Designing a minibinder against a beta-hydroxyacyl-ACP dehydratase

The target, a beta-hydroxyacyl-ACP dehydratase from Planctomycetota: MPEATAETLANSTSTRGDAGRGDASDRNTLLFDLDGIDLSRRLLDREQLQAWIPHRGVMQLLDSVTWISDDKSRGIGHRTIRSDEFWVEGHFPERAAFPGVLMVETAAQLAAYMFNLRLGGPSLPAFLRIENCSFRNHVGPGDEFYVLCRDVKVGKRRFVSDVQGIVGDSIAFQARLSGMTLEGRHS

The starting binder, 68 residues long: MRNLTAEEAIAFARRFMEEYPNDPISAELREAFPDYEEEGEDLEDFGFFLQLFFEYVYYYRKKKGFFR

Modelled complex:
């Protein structure tokens, strides 16, 4: 019976009445409102994602794209944190913890997808910068890990995105990512 | 391309575009430069991009589409 989860999310979003200029207090604030978004939906699965991003095998960390906004400036991706993954035995032997750097990489794959969606096809990204990265909550086997991505700047080859990783109603990490495509779409 | 400062990498890319204006690589460079801002951390980010671009794209580009 998951009724407590839905009520908790509704309460947390309804307490933010002054959301205009909160640039200094965003540790507990989602990048964007999730009301009306069906997080159980899957726009693309792992196989379909391979037409858009170059990541493969164990390095394809993004399992699906859940939602993209109408103007393509915001997106949600998802992965299940499994107990049979390559990092589980070694990170750490007595307690498996999803590595923070893999949280970042998962969000970067969503950001790359979103940029490629604007290009109209796949491209090869270069990861240039990670800014203001903080880790706030443990993520481990059995968790459903969502990444939120919001465009900050979108050029012809360059993108800057704010990202968050979420488990349940908890923010696991957040950062600002910058990338550029090494292989652009022309013509 | 290793060990170039950001300024040196940018200067090399500009010389490449001047010397080889009709090369497809120069067309790609002209596409990338408008996204570059010449101040602060953007200088270092773009310099790194150019190092990767010349190392990966110019010297090792043999295949089209990495989505095979």
């Amino acid at each position: 019976m998951p009724e407590a989860t839905a009520e908790t999310l509704a309460n947390s979003t309804s307490t933010r009445g002054d959301a205009g200029r909160g640039d200094a207090s965003d540790r507990n604030t989602l990048l964007f409102d999730l009301d009306g978004i069906d997080l159980s939906r899957r726009l693309l699965d792992r196989e379909q994602l391979q037409a858009w991003i170059p990541h493969r095998g164990v390095m394809q960390l993004l399992d699906s794209v859940t939602w993209i906004s109408d103007d393509k400036s915001r997106g949600i991706g998802h992965r299940t944190i499994r107990s049979d993954e390559f990092w589980v035995e070694g990170h750490f032997p007595e307690r498996a913890a999803f590595p923070g750097v893999l949280m970042v990489e998962t969000a970067a794959q969503l950001a790359a997808y979103m940029f490629n969606l604007r290009l109209g096809g796949p491209s090869l990204p270069a990861f240039l910068r990670i800014e203001n990265c903080s880790f706030r909550n443990h993520v481990g086997p059995g968790d459903e890990f969502y990444v939120l991505c919001r465009d900050v700047k979108v050029g012809k080859r360059r993108f800057v995105s704010d990202v968050q990783g979420i488990v349940g109603d908890s923010i696991a990490f957040q950062a600002r990512l910058s990338g550029m495509t090494l292989e652009g779409r022309h013509s | 391309m290793r060990n170039l400062t950001a300024e040196e990498a940018i200067a090399f890319a500009r010389r490449f575009m001047e010397e080889y204006p009709n090369d497809p690589i120069s067309a790609e460079l002209r596409e990338a430069f408008p996204d570059y801002e010449e101040e602060g951390e953007d200088l270092e980010d773009f310099g790194f991009f150019l190092q990767l671009f010349f190392e990966y794209v110019y010297y090792y580009r043999k295949k089209k589409g990495f989505f095979r």

The site on the target combines strand residues (Ala126 to Arg129, Lys153, Arg158, Met180 and Thr181) with loop residues (Leu124, Gly155 to Arg157, and Leu182 to Gly184). It offers both positively charged side chains and a nonpolar surface formed by leucines and a methionine. All structures and binding effects described here are computed predictions, not measurements.

The starting binder meets this site with two helices. On helix 2, Glu28 and Glu31 form salt bridges with the target's Arg157, while Asp35 hydrogen-bonds to the target backbone from Lys156 to Arg158. On helix 3, Asp45 pairs with the target's Arg129, and the aromatic residues Phe46, Phe48, Phe49 and Tyr56 lie across the nonpolar surface.

Each trial makes one or more swaps in the reference, meaning the best design so far. Swaps are always in the binder, and any residue numbered above 100 belongs to the target.

Trial 1. Consider Y56M with F67L, a pair predicted to worsen binding. In the reference, Tyr56 of helix 3 rests against the target's Leu124, while the loop residue Phe67 has no lasting contact with the target. The variant cannot be placed reliably, so its contacts are unknown. Trading the ring at 56 for a flexible methionine is the likelier cause, although the two swaps are not separated.

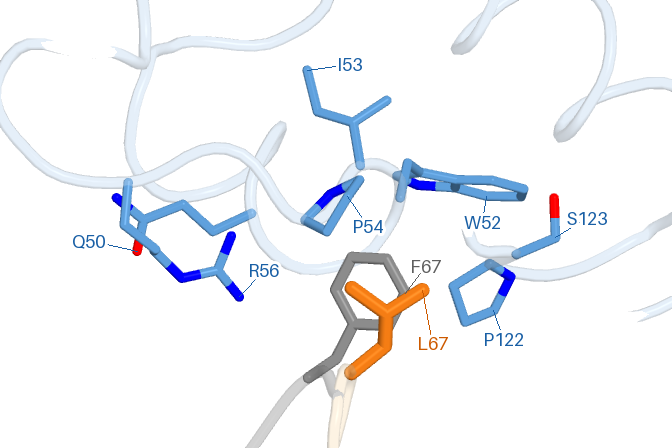
The F67L swap, with the old side chain in gray, the new one in orange and target residues, including Trp52, Ile53, Pro54 and Pro122, in blue. Here and below, any dashes link polar atoms that lie close in one sampled model; the text counts only contacts that most of the models share.

Trial 2. F67W versus the reference, in predicted binding: a tie. Tryptophan makes no more lasting contact than phenylalanine does, so the larger ring seems to have nothing to offer here. Elsewhere, the binder's Glu39 gains contact with the target's Lys153 and a salt bridge with Arg158, without a clear benefit. The swap is not kept.

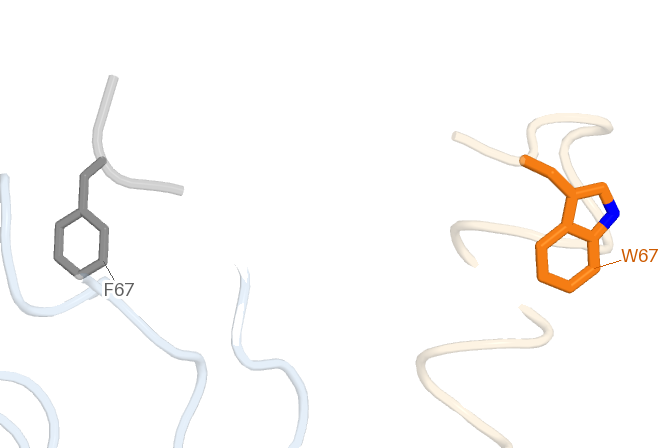
The F67W swap, with the old binder laid onto the new pose and no target residue near enough to draw.

Trial 3. D42Y with F66V makes predicted binding little different. The loop residue Asp42 only grazes the target's Arg129, whereas Tyr42 lies against that arginine and hydrogen-bonds to Glu131. Position 66 stays out of the interface with either side chain. New contacts evidently do not guarantee a better design, and the starting binder remains the reference.

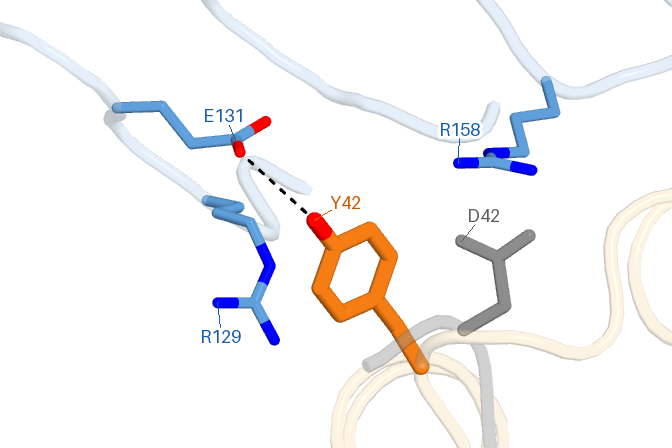
The D42Y swap beside target residues Arg129, Glu131 and Arg158.

Trial 4. If the binder takes on E41M and F48Y, its engagement with the target is predicted to be enhanced. Glu41, in the loop before helix 3, has no stable contact, but Met41 settles against the target's Arg158 and Met180. Methionine's flexible, nonpolar chain suits both another methionine and the hydrocarbon stem of an arginine. Tyr48 keeps the contact that Phe48 has with Leu128, and the binder's Asp35 now reaches Met180. The new contacts point toward Met41, though neither swap is tested alone. Both are carried into the new reference.

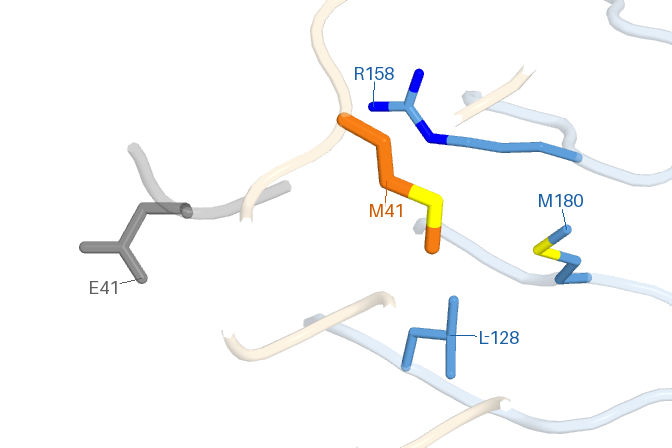
The E41M swap beside target residues Leu128, Arg158 and Met180, with the old binder laid onto the new pose.

Trial 5. In terms of predicted binding, combining F49A, L52H and Y56W is a step backward from the reference. All three positions lie on helix 3. In the reference, Phe49 covers the target's Met180 and Leu182, and Leu52 brushes Ala126 and Leu182. Tyr56 rests on Leu124, Leu182 and Glu183, also hydrogen-bonding to the last. No dependable arrangement emerges for the variant. Alanine removes a ring, histidine brings polarity to a nonpolar surface, and tryptophan replaces the tyrosine hydroxyl with greater bulk, so any of them could contribute.

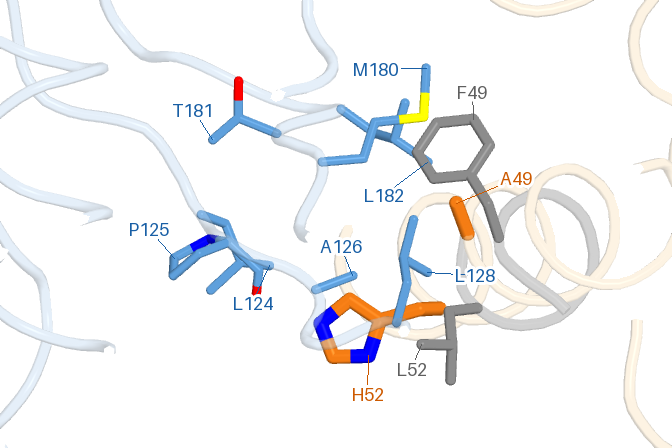
The F49A and L52H swaps, with target residues including Ala126, Leu128, Met180 and Leu182.

Trial 6. Against the target, the variant with E39R and L52T is predicted to perform far worse than the reference. Glu39, on helix 2, has a backbone hydrogen bond with the target's Lys153, and Leu52 sits at the edge of the nonpolar contact. The variant's position on the target is uncertain. Arginine at 39 would bring positive charge toward Lys153 and Arg158, so repulsion is a reasonable inference. Threonine, shorter and more polar than leucine and less suited to a helix, may also cost something.

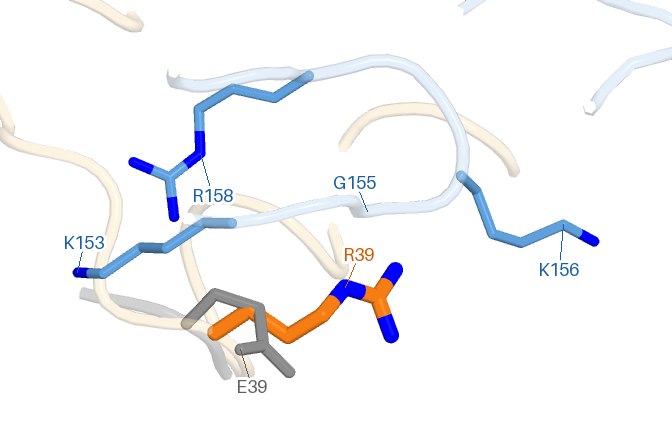
The E39R swap, with target residues Lys153, Gly155, Lys156 and Arg158.

Trial 7. Consider E28Q, E39D and R61Y, which together tend to worsen predicted binding. Glutamine cannot form the salt bridge that Glu28 makes with the target's Arg157. Aspartate keeps the charge of Glu39, the partner of Lys153, on a shorter side chain, and Arg61 of helix 3 has no regular contact to lose. Giving up the salt bridge with nothing in return might explain the result, but without a trustworthy model of the complex the cause stays open.

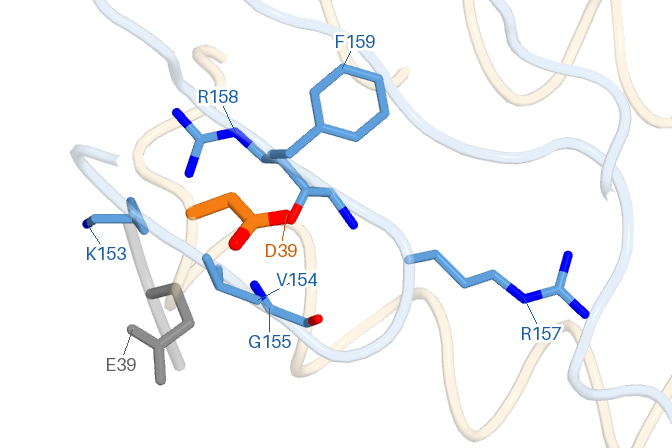
The E39D swap near target residues Lys153, Arg157 and Arg158, with the variant laid onto the earlier design's pose.

Trial 8. F49W versus the reference, in predicted binding: advantage to the variant. Phe49 contacts the target's Met180 and Leu182. Trp49 keeps both, extends to Arg157 and Thr181, and hydrogen-bonds to the backbone of Thr181. The binder's Leu52 also settles against Leu182. Tryptophan offers a broader ring and an NH donor that phenylalanine lacks, which appears to suit a nonpolar patch with accessible backbone beside it. As the only swap, F49W takes the credit and joins the reference.

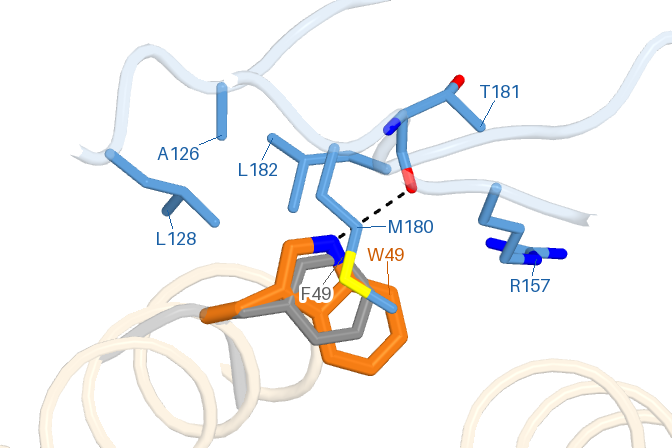
The F49W swap, with target residues including Arg157, Met180, Thr181 and Leu182.

Trial 9. E39Q with G65A makes no appreciable difference to predicted binding. Gln39 retains the backbone hydrogen bond with the target's Lys153, and the loop position 65 remains out of contact. The binder's Asp35 loses touch with Met180 at no evident cost. A negative charge at 39 therefore seems dispensable in this design. Neither swap is kept.

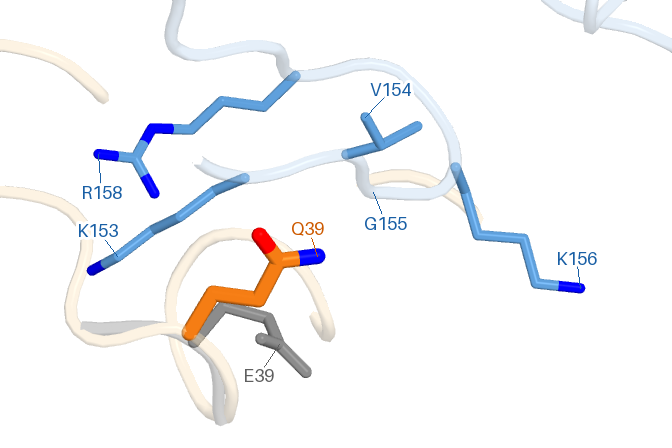
The E39Q swap, with target residues including Lys153, Lys156 and Arg158.

Trial 10. If the binder takes on F12Y, E28H and D35E, modelling suggests its engagement will be enhanced. Glu35 keeps the hydrogen bonds of Asp35 to the target backbone at Lys156, Arg157 and Arg158, and its longer side chain adds a salt bridge with Arg158. His28 exchanges the salt bridge with Arg157 for a hydrogen bond, and also rests on Glu183 and bonds to its backbone. Position 12, on helix 1, stays out of contact.

The surrounding contacts shift as well. The binder's Glu31 now leans on Arg157, Trp49 reaches Leu128, and the backbone hydrogen bond involving Glu39 moves from Lys153 to Arg158. Phe46 leaves Met180, and Leu52 eases away from Leu182. The helix 2 swaps plausibly account for the gain, but their shares are unknown. All three swaps enter the reference.

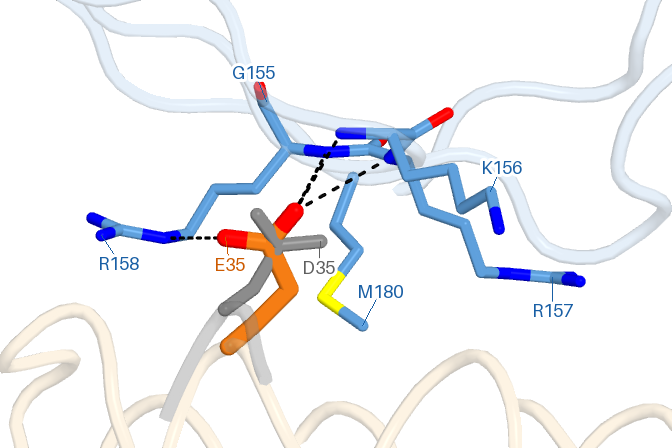
The D35E swap beside target residues Gly155, Lys156, Arg157, Arg158 and Met180.

Trial 11. In terms of predicted binding, D45F is a large step backward from the reference. Asp45, on helix 3, forms a salt bridge with the target's Arg129. Phenylalanine removes the charge and adds a bulky ring, and the variant finds no reliable placement. This single swap shows that position 45 is sensitive. The lost charge pair is the natural explanation, though crowding could add to it.

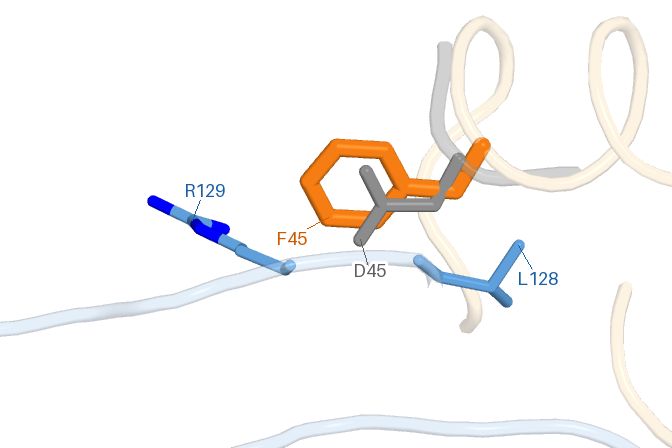
The D45F swap beside target residues Leu128 and Arg129.

Trial 12. Against the target, the variant with E35R, D42E and L52F is expected to perform far worse than the reference. Glu35 ties the binder to the target backbone from Lys156 to Arg158, Asp42 by now has a salt bridge with Arg129, and Leu52 only skims Ala126 and Leu182. The variant's contacts cannot be read with confidence. E35R is the chief suspect, since arginine cannot accept hydrogen bonds from backbone NH groups as a carboxylate does, and it would face positive charges. The longer acid at 42 and the ring at 52 cannot be excluded.

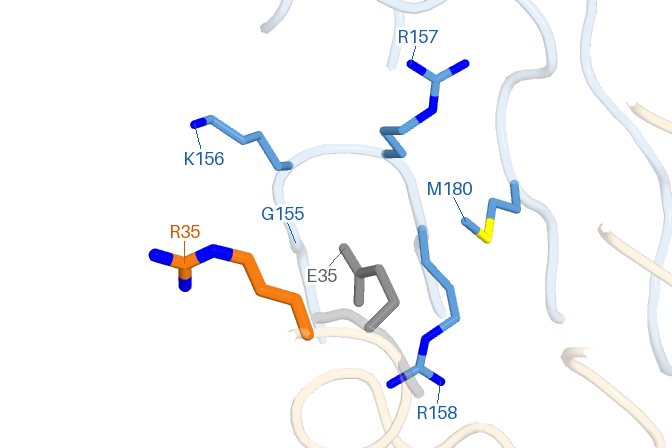
The E35R swap near target residues Lys156, Arg157, Arg158 and Met180, with the variant laid onto the earlier design's pose.

Trial 13. Consider E39R, M41Q and Y48W, which are predicted to worsen binding greatly. In the reference, Glu39 has a salt bridge with the target's Lys153, Met41 lies on Arg158 and Met180, and Tyr48 lies on Leu128. The variant yields no convincing complex. The swaps reverse a charge, make a nonpolar contact polar and enlarge a ring. Arg39 has now appeared twice with a large loss, which fits repulsion, but each time it comes with other changes.

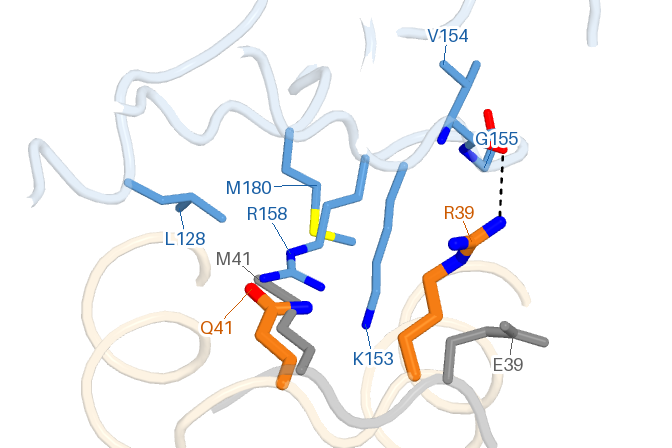
The E39R and M41Q swaps, with target residues including Lys153, Arg158 and Met180.

Trial 14. M41A, D45N and F66L versus the reference, in predicted binding: a large advantage to the reference. Alanine is probably too short to reach the target's Arg158 and Met180 as Met41 does. Asparagine has nearly the shape of Asp45 but cannot form its salt bridge with Arg129, while Phe66 lies outside the interface. The variant's placement is again unresolved. The result is consistent with a need for charge at 45 and nonpolar reach at 41, without distinguishing them.

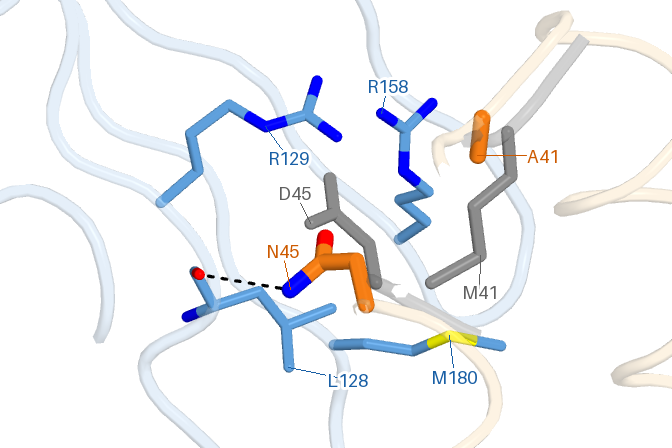
The D45N and M41A swaps, with target residues Leu128, Arg129, Arg158 and Met180.

Trial 15. E39D, Y58E and Y60K together make predicted binding stronger. Glu39 has a salt bridge with the target's Lys153 and a backbone hydrogen bond with Arg158, whereas Asp39 simply rests against Lys153. Positions 58 and 60 of helix 3 have no lasting target contact before or after, and Trp49 loses touch with Leu128. The contacts do not explain this gain. All three swaps are carried forward, and E39D now looks a less likely cause of the loss in trial 7.

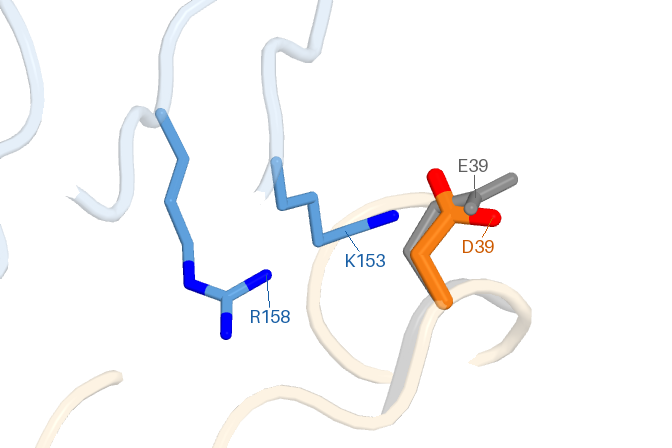
The E39D swap beside target residues Lys153 and Arg158.

Trial 16. If the binder takes on A9V, F16Y and P34E, its predicted engagement is preserved. Positions 9 and 16 of helix 1 remain out of contact, and Glu34 just grazes the target's Lys156, which Pro34 does not. The binder's Glu35 gains contact with Gly155 and Arg157 but gives up Met180 and its salt bridge with Arg158. Asp39 forms a salt bridge with Lys153, and Glu31 no longer leans on Arg157. These exchanges seem to balance, and the reference stands.

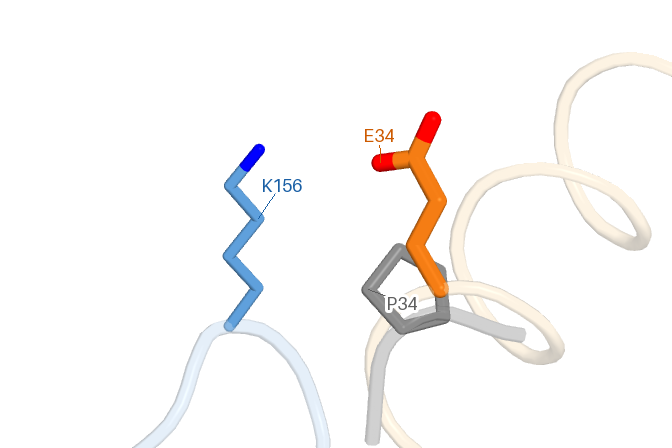
The P34E swap beside the target's Lys156.

Trial 17. In terms of predicted binding, the set A32P, D39G and F53Y is a major step backward. Ala32 lightly contacts the target's Arg157 and Met180, while Pro32 shows a backbone hydrogen bond with Arg157. Gly39 loses the contact with Lys153, and Tyr53 keeps that of Phe53 with Leu182. The binder's Gly40 gains a backbone hydrogen bond with Arg158, but His28 loses its bond to Arg157, and Glu35 loses both Met180 and its bond to the Arg158 backbone. Proline and glycine tend to destabilize helices, so a disturbed helix 2 is a plausible cause.

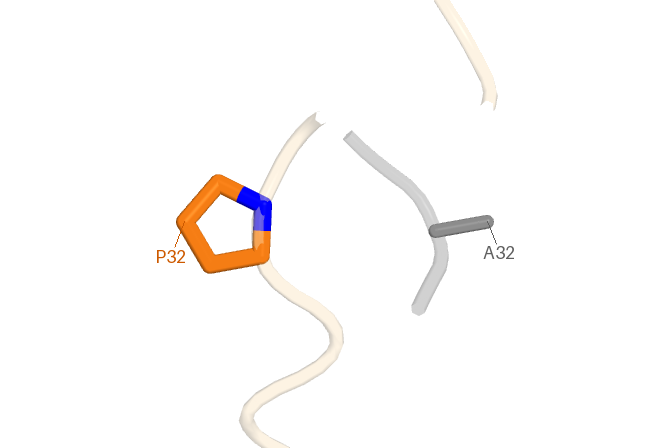
The A32P swap, with the old binder laid onto the new pose and no target residue within drawing range.

Trial 18. Against the target, the variant with P34D, V57A and F67L is predicted to perform on par with the reference, and it is not kept. None of these positions holds a target contact before or after. The binder's Glu35 shifts toward Gly155, Lys156 and Arg157, giving up Met180 and the Arg158 salt bridge, and Glu31 stops leaning on Arg157. The tolerance of F67L here supports Y56M as the cause of the loss in trial 1.

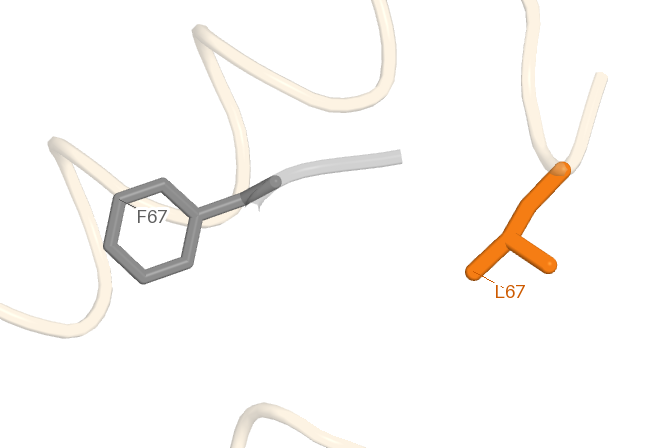
The F67L swap, with the old binder laid onto the new pose and no target residue close enough to show.

The best design overall comes from trial 15 and carries F12Y, E28H, D35E, E39D, E41M, F48Y, F49W, Y58E and Y60K. It is predicted to bind far better than the starting binder, and its interface is modelled with confidence.

Its sequence: MRNLTAEEAIAYARRFMEEYPNDPISAHLREAFPEYEEDGMDLEDFGYWLQLFFEYVEYKRKKKGFFR

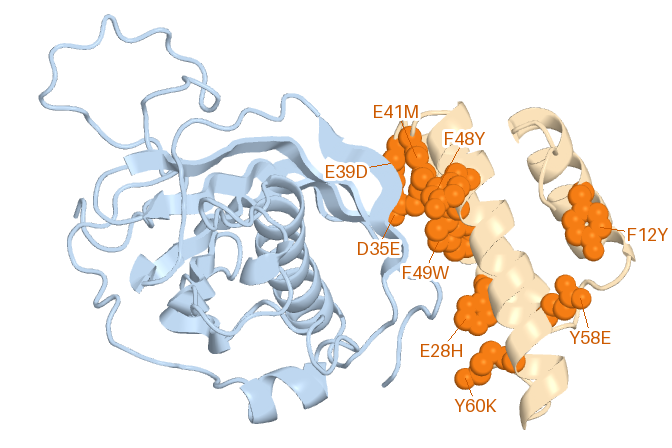
The whole final complex, with the target in pale blue, the binder in pale orange and side chains that differ from the start as orange spheres.

For this target, the predictions favor a binder with aromatic rings over the nonpolar surface and acidic groups facing the lysines and arginines. On helix 3, they favor tryptophan at 49, covering the target's Met180 and Leu182 and bonding to the backbone of Thr181. Tyr48, Phe53 and Tyr56 extend that coverage across Leu128, Leu182 and Leu124. A long nonpolar side chain at 41, here methionine, suits Arg158 and Met180. Leucine is the safest choice at 52, although its replacements are never tested alone.

Among the polar contacts, the predictions favor aspartate at 45 opposite Arg129, supported by the more replaceable Asp42. They also favor an acid at 35 to engage the target backbone from Lys156 to Arg158, with Glu31 and His28 meeting Arg157. Position 39 accepts aspartate, glutamate or glutamine.

The clearest thing to avoid is replacing Asp45 with a bulky, uncharged side chain. Evidence from combined swaps also argues against arginine at 35 or 39, a short or polar residue at 41, removing the rings at 49 or 56, and introducing proline at 32 or glycine at 39.